# An antibody Fv against an alphaproteobacterial helix-turn-helix protein

Target, a helix-turn-helix protein from Alphaproteobacteria: MKPKRSKMTIPDPLLGLLSRMGSDLSAARRAQAITQDDMAGRLNVARRTLIRMERGDPTVSLGAYATAAWVLGLEERFLSGFHPGTEEGREARLALPKRVRQPAADLDF

Starting Fv: VH: QVQLQQSGAELAKPGASVNLSCKASGYDFTRFDMHWVKQRPGQGLEWIGYILPGLGYSSYNQQFKDKATLTADKSSSTAYMQLSRLTYEDSSVYYCARGLKVGGLFIQTLAVWGTGTTVTVSS VL: DVLMTQIPLSLPVSLGDQASISCRSSQNLANVYGDSLLEWYLQKPGQSPKLLIYKASNRFSGVPDRFSGSGSGTDFTLKISRVEAEDLGVYYCFQSLQLPYTFGSGTKLEIK

Structure prediction before any mutation:
Amino acid sequence: MKPKRSKMTIPDPLLGLLSRMGSDLSAARRAQAITQDDMAGRLNVARRTLIRMERGDPTVSLGAYATAAWVLGLEERFLSGFHPGTEEGREARLALPKRVRQPAADLDF
Amino acid sequence: QVQLQQSGAELAKPGASVNLSCKASGYDFTRFDMHWVKQRPGQGLEWIGYILPGLGYSSYNQQFKDKATLTADKSSSTAYMQLSRLTYEDSSVYYCARGLKVGGLFIQTLAVWGTGTTVTVSS
Amino acid sequence: DVLMTQIPLSLPVSLGDQASISCRSSQNLANVYGDSLLEWYLQKPGQSPKLLIYKASNRFSGVPDRFSGSGSGTDFTLKISRVEAEDLGVYYCFQSLQLPYTFGSGTKLEIK
């Protein structure tokens, strides 16, 4: 009697957002005239893995998505989701120093 | 200033190999595709392929995949093209060229060109 | 492969003339954002090519405003409003949408 094994639980609204992220990855790749084979080669992944990424497959590693963003020049925008990027976010930055050293992101308020 | 300095002229015999270099300065060598272009004397331009130095990935025009090998050395910011099994048709000027970043996007526009390396294949 | 056809192959001009060079591609060069990935280069005698126009109509930094690019899809034009001696050389169109990337055959702009 083995426990039912891991199936990633993803809220339904997030599945839609991930699908859109995958479509946006595809659009950005095509805008830079990079084929699926070429991008897969750049990432050192199988072509089928890239196809899954362009569908927003959450089981593909974060590293693969981040590297794709880097190839496209989008890594800072892709990775900034936790960064408080406005003057209104300055108070959130002040909460950060209570728990950790001042990270480089503190300078971005 | 962004600059691409290419190695000097090469004289080689049929059947030999040569290694051409393209030293980059003034930008992050790892982020831009480095392209190579062939120009035969008095003739037009042919695209050979590119290398992305940050990932070590190369892509080739099919016509050149058995002729050219693209490599890069990140520590010296230098891209290389080896031409193998030289024939008289390989006598040409070879250029390296860097892509363009505009509006945050990398496009394969050949924005900066190297000085060119002349390869002469003769007996 | 995308075939790039340039017309004319030779364009004799007098200094101060307008010049017009045509480039036609065998396939549509628009990407998903609607940008035509078509470039124009000038190669002066004894020099490396230099970028003039990218994405069909955008002048590269330092390129004089007498150069203009137009067109979309498969038909593109480079115009020079007043030819100067420094404009003489061979003009190439280039498509960067589809591998392998391809050049046009060139148009020689020369005095006469």

The site is mostly helical. It includes target residues Ala27 to Ala33, a polar stretch around Asp38 and Arg42, and a largely nonpolar patch from Thr67 to Gly73, followed by Glu75. Binder residues carry H: or L: for the heavy or light chain, and target residues have no prefix. Numbering is sequential along each chain. All structures and outcomes here are computed predictions, untested by experiment.

## CDR-H3 and CDR-L3

The first mutant has asparagine in place of H:Phe106 and aspartate in place of L:Ser96. It is predicted to bind far worse than the starting Fv, which remains the current lead. H:Phe106 lies against Leu72 and Gly73 and hydrogen-bonds to Gln32 through its backbone, while L:Ser96 only grazes Ala33. Asparagine is a poor substitute on a nonpolar surface, and aspartate may bring a charge near Ala33 with no partner. The mutant has no reliable modelled pose, so neither idea can be checked.

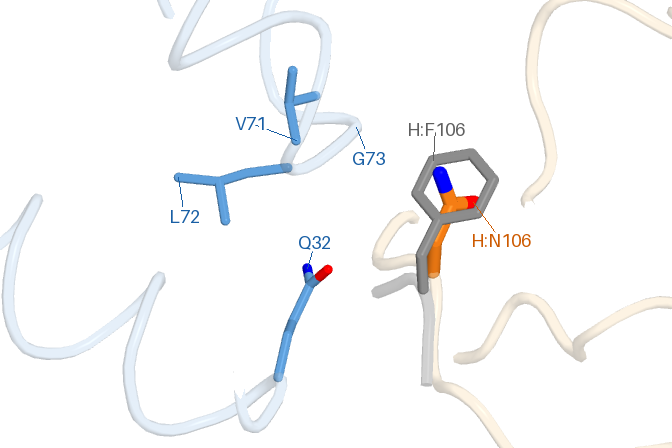
Asparagine in place of H:Phe106 near Gln32, Leu72 and Gly73, with the old side chain gray, the new one orange and target residues blue. These views use one predicted model apiece and draw its polar contacts as dashes; the description keeps to bonds found in a majority of the models.

## Around Arg42 and Asp38

With glycine in place of H:Asp33, valine in place of L:Leu37 and phenylalanine in place of L:Leu97, the modelled interface deteriorates sharply. H:Asp33, in CDR-H1, forms a salt bridge with Arg42 that glycine cannot make. Both leucines only brush Ala33, and L:Leu37 also Ala31. The missing charge is the likeliest cause, though no convincing pose emerges to confirm it.

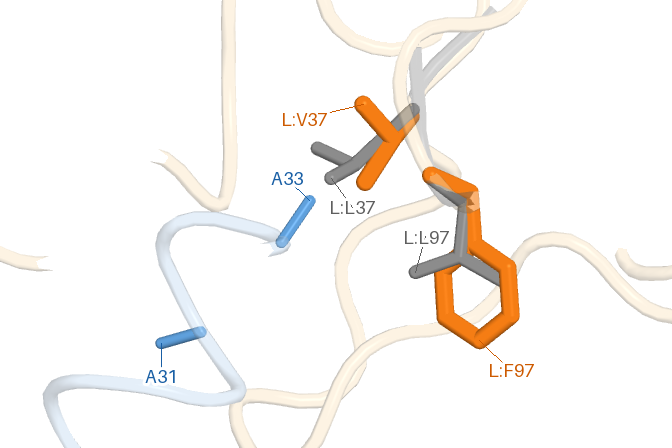
Phenylalanine in place of L:Leu97 and valine in place of L:Leu37, overlaid on the earlier pose near Ala31 and Ala33.

Arginine in place of H:Asp33, with methionine in place of both L:Ser96 and L:Leu97, is expected to reduce affinity greatly. The two CDR-L3 positions have little contact to lose, whereas the heavy-chain edit turns Arg42's salt-bridge partner into a like charge. Repulsion may explain why this mutant finds no dependable placement.

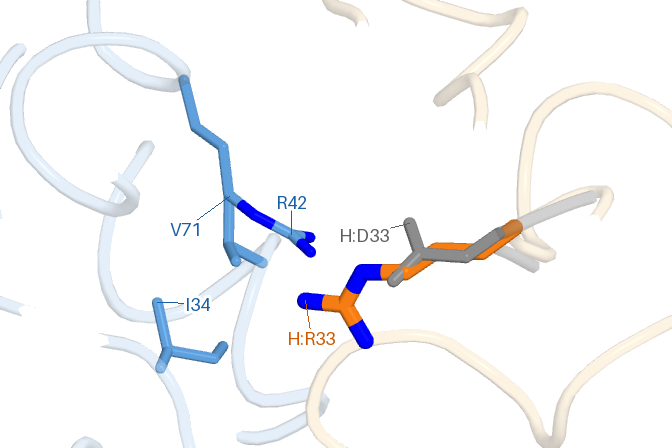
Arginine in place of H:Asp33, overlaid on the earlier pose with Ile34, Arg42 and Val71.

The next mutant carries histidine in place of H:Tyr50, tyrosine in place of H:Leu55 and histidine in place of H:Gly104. It is predicted to destabilize the complex severely. In CDR-H2, H:Tyr50 hydrogen-bonds to Asp38 and Arg42 and leans on the arginine, while H:Leu55 nestles against Arg42, Thr67 and Trp70. The shorter histidine may not reach those partners, and rings could crowd both the leucine's niche and the glycine's spot beside Leu72 and Gly73. The new contacts are unresolved.

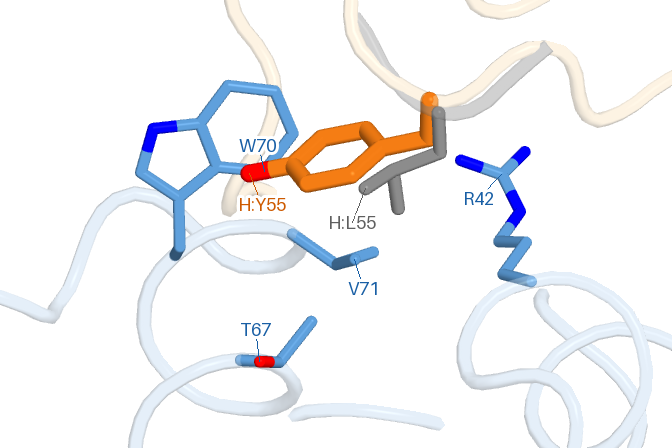
Tyrosine in place of H:Leu55, overlaid on the earlier pose among Arg42, Thr67 and Trp70.

Glutamate in place of H:Tyr57 and threonine in place of L:Asn31 give a mutant predicted to bind much more weakly, with no settled pose. H:Tyr57 covers Asp38, Gly41 and Arg42 and hydrogen-bonds to Asp38; glutamate would remove the ring and bring two acids together. In CDR-L1, L:Asn31 rests on Ala31 and hydrogen-bonds to its backbone, which the shorter threonine may not manage. Either loss could matter.

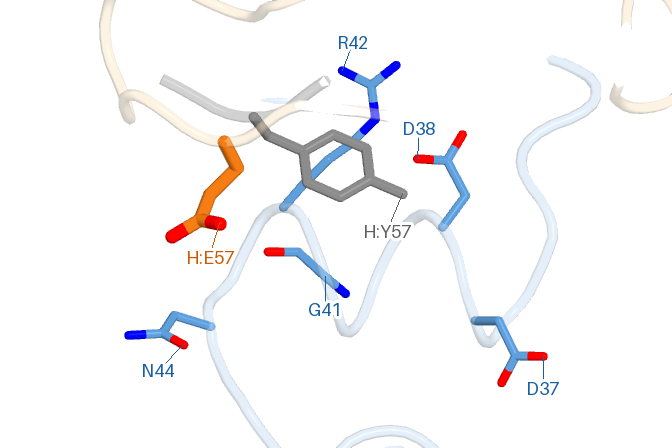
Glutamate in place of H:Tyr57 near Asp38, Gly41 and Arg42.

## The Gln32 and Ala33 edge

Serine in place of H:Phe106, together with methionine in place of L:Leu97, leaves predicted binding about the same, and the current lead stays. The pose shifts: serine keeps none of the phenylalanine's contacts, and H:Leu105 leaves Gln32, while methionine settles against Ala33, which the leucine only skimmed. That gain may offset the losses. The phenylalanine is evidently dispensable in this setting, so its loss alone may not explain the first mutant.

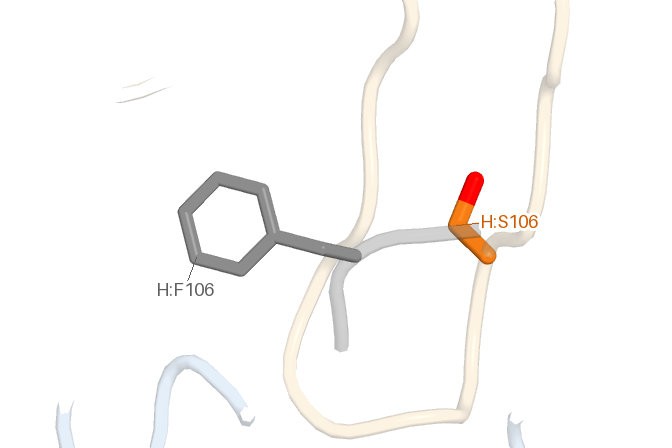
Serine in place of H:Phe106, with the old binder overlaid on the new pose and no target residue near enough to draw.

## The CDR-H2 face and its neighbors

The modelled interface deteriorates heavily with serine in place of H:Tyr50, glutamate in place of H:Gly54 and aspartate in place of L:Leu37. Serine keeps a hydroxyl but probably cannot carry it out to Asp38 and Arg42. The other edits put acids at positions that lightly touch nonpolar groups, Trp70 for H:Gly54 and Ala31 and Ala33 for L:Leu37. No trustworthy pose results.

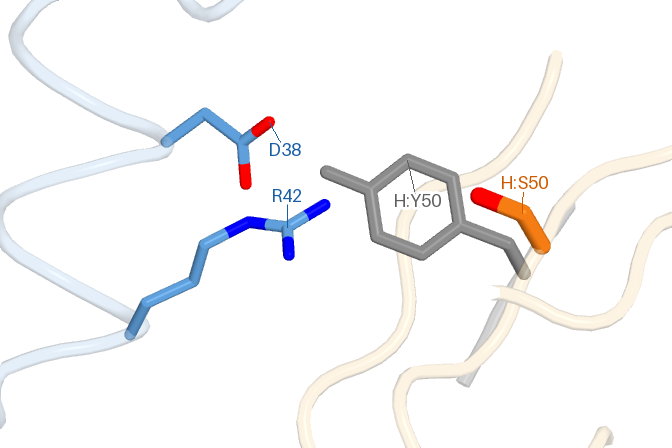
Serine in place of H:Tyr50 near Asp38 and Arg42.

Another mutant combines phenylalanine in place of H:Tyr50, phenylalanine in place of H:Leu55 and lysine in place of L:Tyr101. It is predicted to bind far worse. The first edit keeps the ring but removes the hydroxyl suited to bonding with Asp38 and Arg42, and the second adds bulk beside Trp70. L:Tyr101, in CDR-L3, has only a faint contact with Ala33. With the placement uncertain, the three effects cannot be separated.

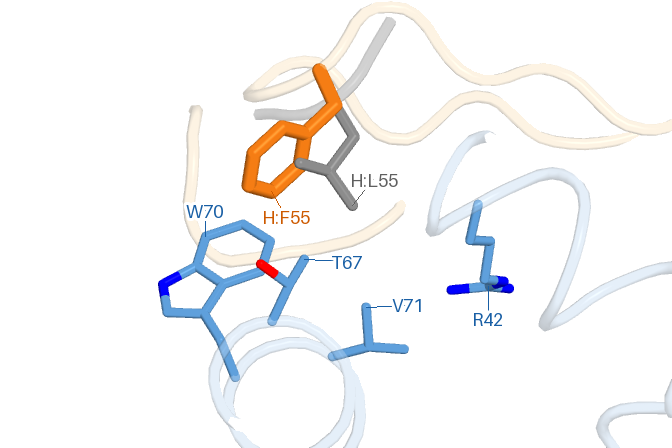
Phenylalanine in place of H:Leu55, overlaid on the earlier pose with Arg42, Thr67 and Trp70.

Phenylalanine in place of both H:Leu55 and H:Tyr57, plus leucine in place of H:Phe106, is expected to reduce affinity steeply. These edits look conservative, yet no clear pose survives. H:Phe57 cannot hydrogen-bond to Asp38, H:Phe55 may be too large, and H:Leu106 offers Leu72 and Gly73 less surface.

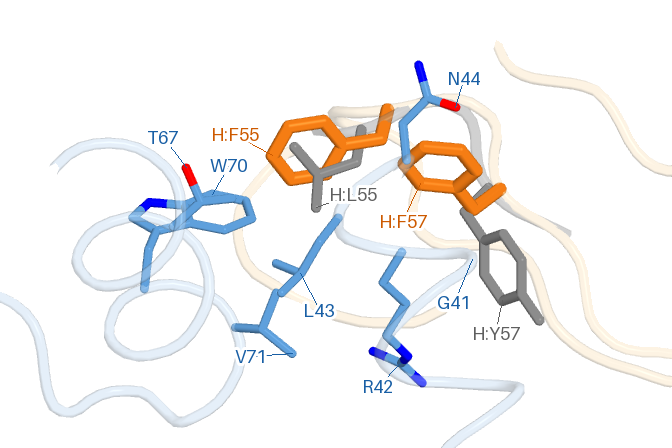
Phenylalanine in place of H:Leu55 and H:Tyr57, overlaid on the earlier pose near Gly41, Arg42, Thr67 and Trp70.

A mutant with tyrosine in place of H:Arg31, glutamate in place of H:Tyr57 and isoleucine in place of L:Leu97 is predicted to bind much more weakly. H:Arg31, in CDR-H1, lies along Trp70, hydrogen-bonds to its backbone and forms a salt bridge with Glu75. Tyrosine cannot supply that charge, and glutamate would again face Asp38. Both seem costlier than the small change near Ala33, although the pose is too uncertain to tell.

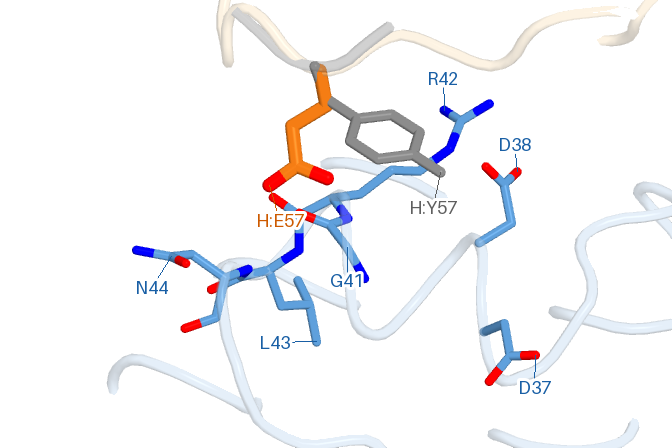
Glutamate in place of H:Tyr57, overlaid on the earlier pose with Asp37, Asp38, Gly41 and Arg42.

Pairing phenylalanine in place of H:Leu55 with tryptophan in place of H:Gln108 is predicted to destabilize the complex strongly. H:Gln108, in CDR-H3, just reaches Arg42, so both edits enlarge side chains next to that arginine. Crowding is a plausible reason for the lack of a credible pose. Every mutant with a ring at H:55 has fared poorly, though always alongside other edits.

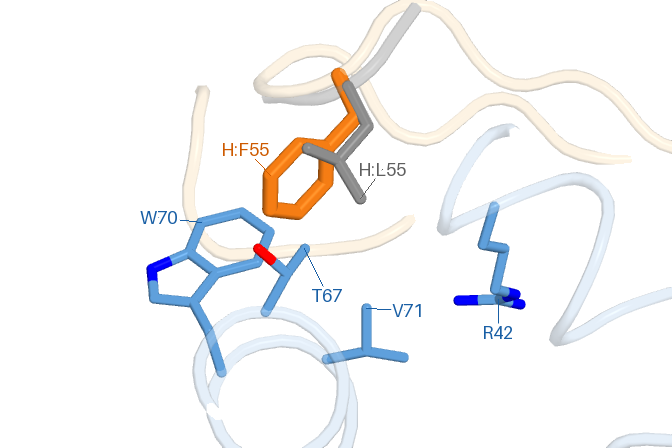
Phenylalanine in place of H:Leu55, overlaid on the earlier pose beside Arg42, Trp70 and Val71.

## Between Trp70 and Gln32

With valine in place of H:Leu55 and tyrosine in place of H:Ile107, the modelled interface improves, and this mutant becomes the current lead. Valine keeps the contact with Arg42 but loses Thr67 and Trp70. In CDR-H3, tyrosine lies against Gln32, where isoleucine had no lasting contact. Elsewhere, H:Leu52 meets Arg42, H:Ser59 hydrogen-bonds to Asp38, and L:Tyr101 hydrogen-bonds to the Ala33 backbone. The new ring may help seat the whole Fv, but neither edit is tested alone.

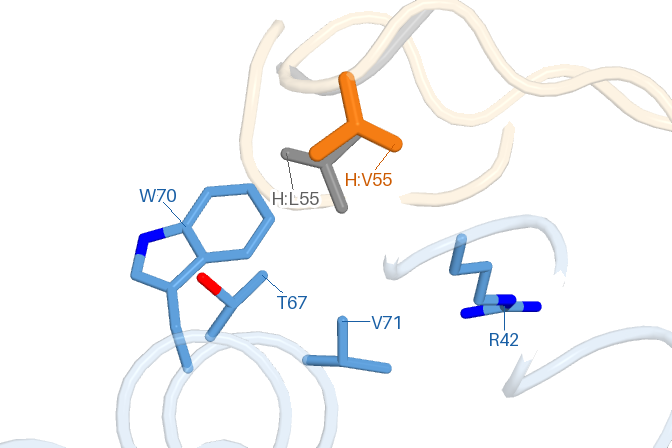
Valine in place of H:Leu55 near Arg42, Thr67 and Trp70.

On that background, leucine in place of H:Val55, glycine in place of H:Leu105 and arginine in place of L:Tyr101 are together predicted to make the Fv bind more tightly. All three carry forward into the current lead. The restored leucine regains Thr67 and Trp70, suggesting that it fills the niche better than valine. H:Leu105 had been resting on Leu74, whereas glycine only brushes Gln32 and Leu72. Arginine keeps the hydrogen bond to the Ala33 backbone, so a positive charge is tolerated here, despite the earlier mutant containing lysine.

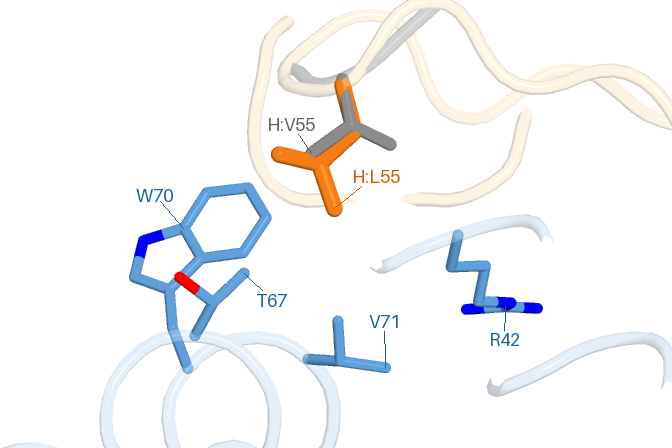
Leucine in place of H:Val55 among Arg42, Thr67, Trp70 and Val71.

## CDR-H1 and CDR-L1

Methionine in place of H:Thr30 and leucine in place of L:Tyr33 make little difference to expected affinity, and neither is kept. Methionine, like threonine, only skims Trp70. Leucine holds on to Ala31 but loses the tyrosine's contact with Ala27, which suggests that the ring's extra reach adds little.

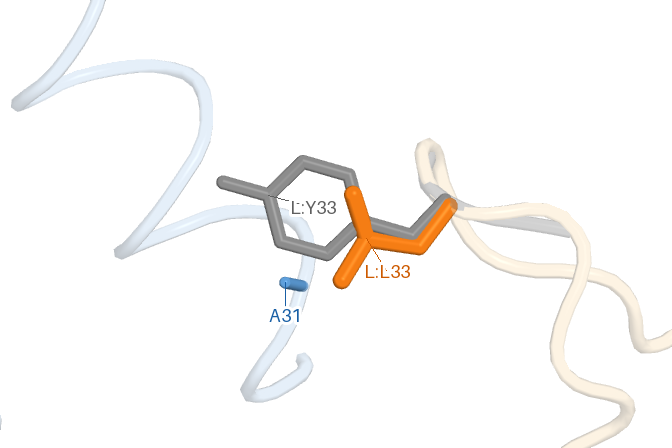
Leucine in place of L:Tyr33 beside Ala31, with the old binder overlaid on the new pose.

## The whole interface

The best design overall is the current lead: VH: QVQLQQSGAELAKPGASVNLSCKASGYDFTRFDMHWVKQRPGQGLEWIGYILPGLGYSSYNQQFKDKATLTADKSSSTAYMQLSRLTYEDSSVYYCARGLKVGGGFYQTLAVWGTGTTVTVSS VL: DVLMTQIPLSLPVSLGDQASISCRSSQNLANVYGDSLLEWYLQKPGQSPKLLIYKASNRFSGVPDRFSGSGSGTDFTLKISRVEAEDLGVYYCFQSLQLPRTFGSGTKLEIK

It differs from the start by H:Gly105, H:Tyr107 and L:Arg101. It is predicted to bind far better, with moderate confidence in the modelled interface.

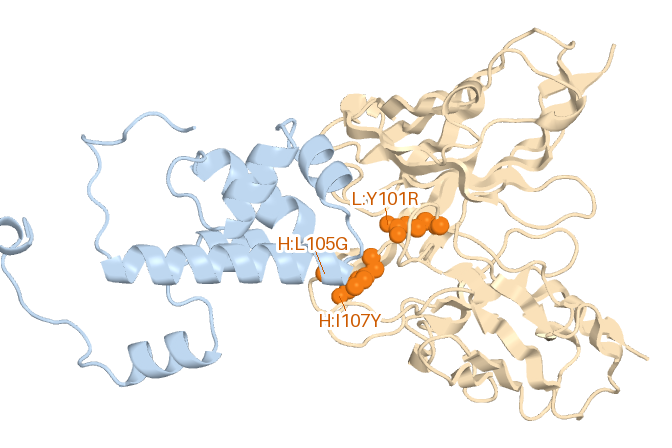
The final complex, with the target pale blue, the binder pale orange and side chains that differ from the start as orange spheres.

The predictions favor a polar network around Asp38 and Arg42: an acid at H:33, tyrosines at H:50 and H:57, and a hydroxyl at H:59. Around Trp70 they favor leucines at H:52 and H:55, with H:Arg31 reaching Glu75. Along the other edge, the best model has a ring at H:107 against Gln32, hydrogen-bond donors at L:31 and L:101 for the backbones of Ala31 and Ala33, and nonpolar cover from L:Val32 and L:Tyr33. H:Phe106 covers Leu72 and Gly73 but appears replaceable in at least one setting.

The predictions argue against removing or reversing the charge at H:33, losing either CDR-H2 tyrosine's hydroxyl, placing an acid opposite Asp38, or putting a ring at H:55. Because every mutant combines edits, these preferences are inferences from recurring patterns and modelled contacts.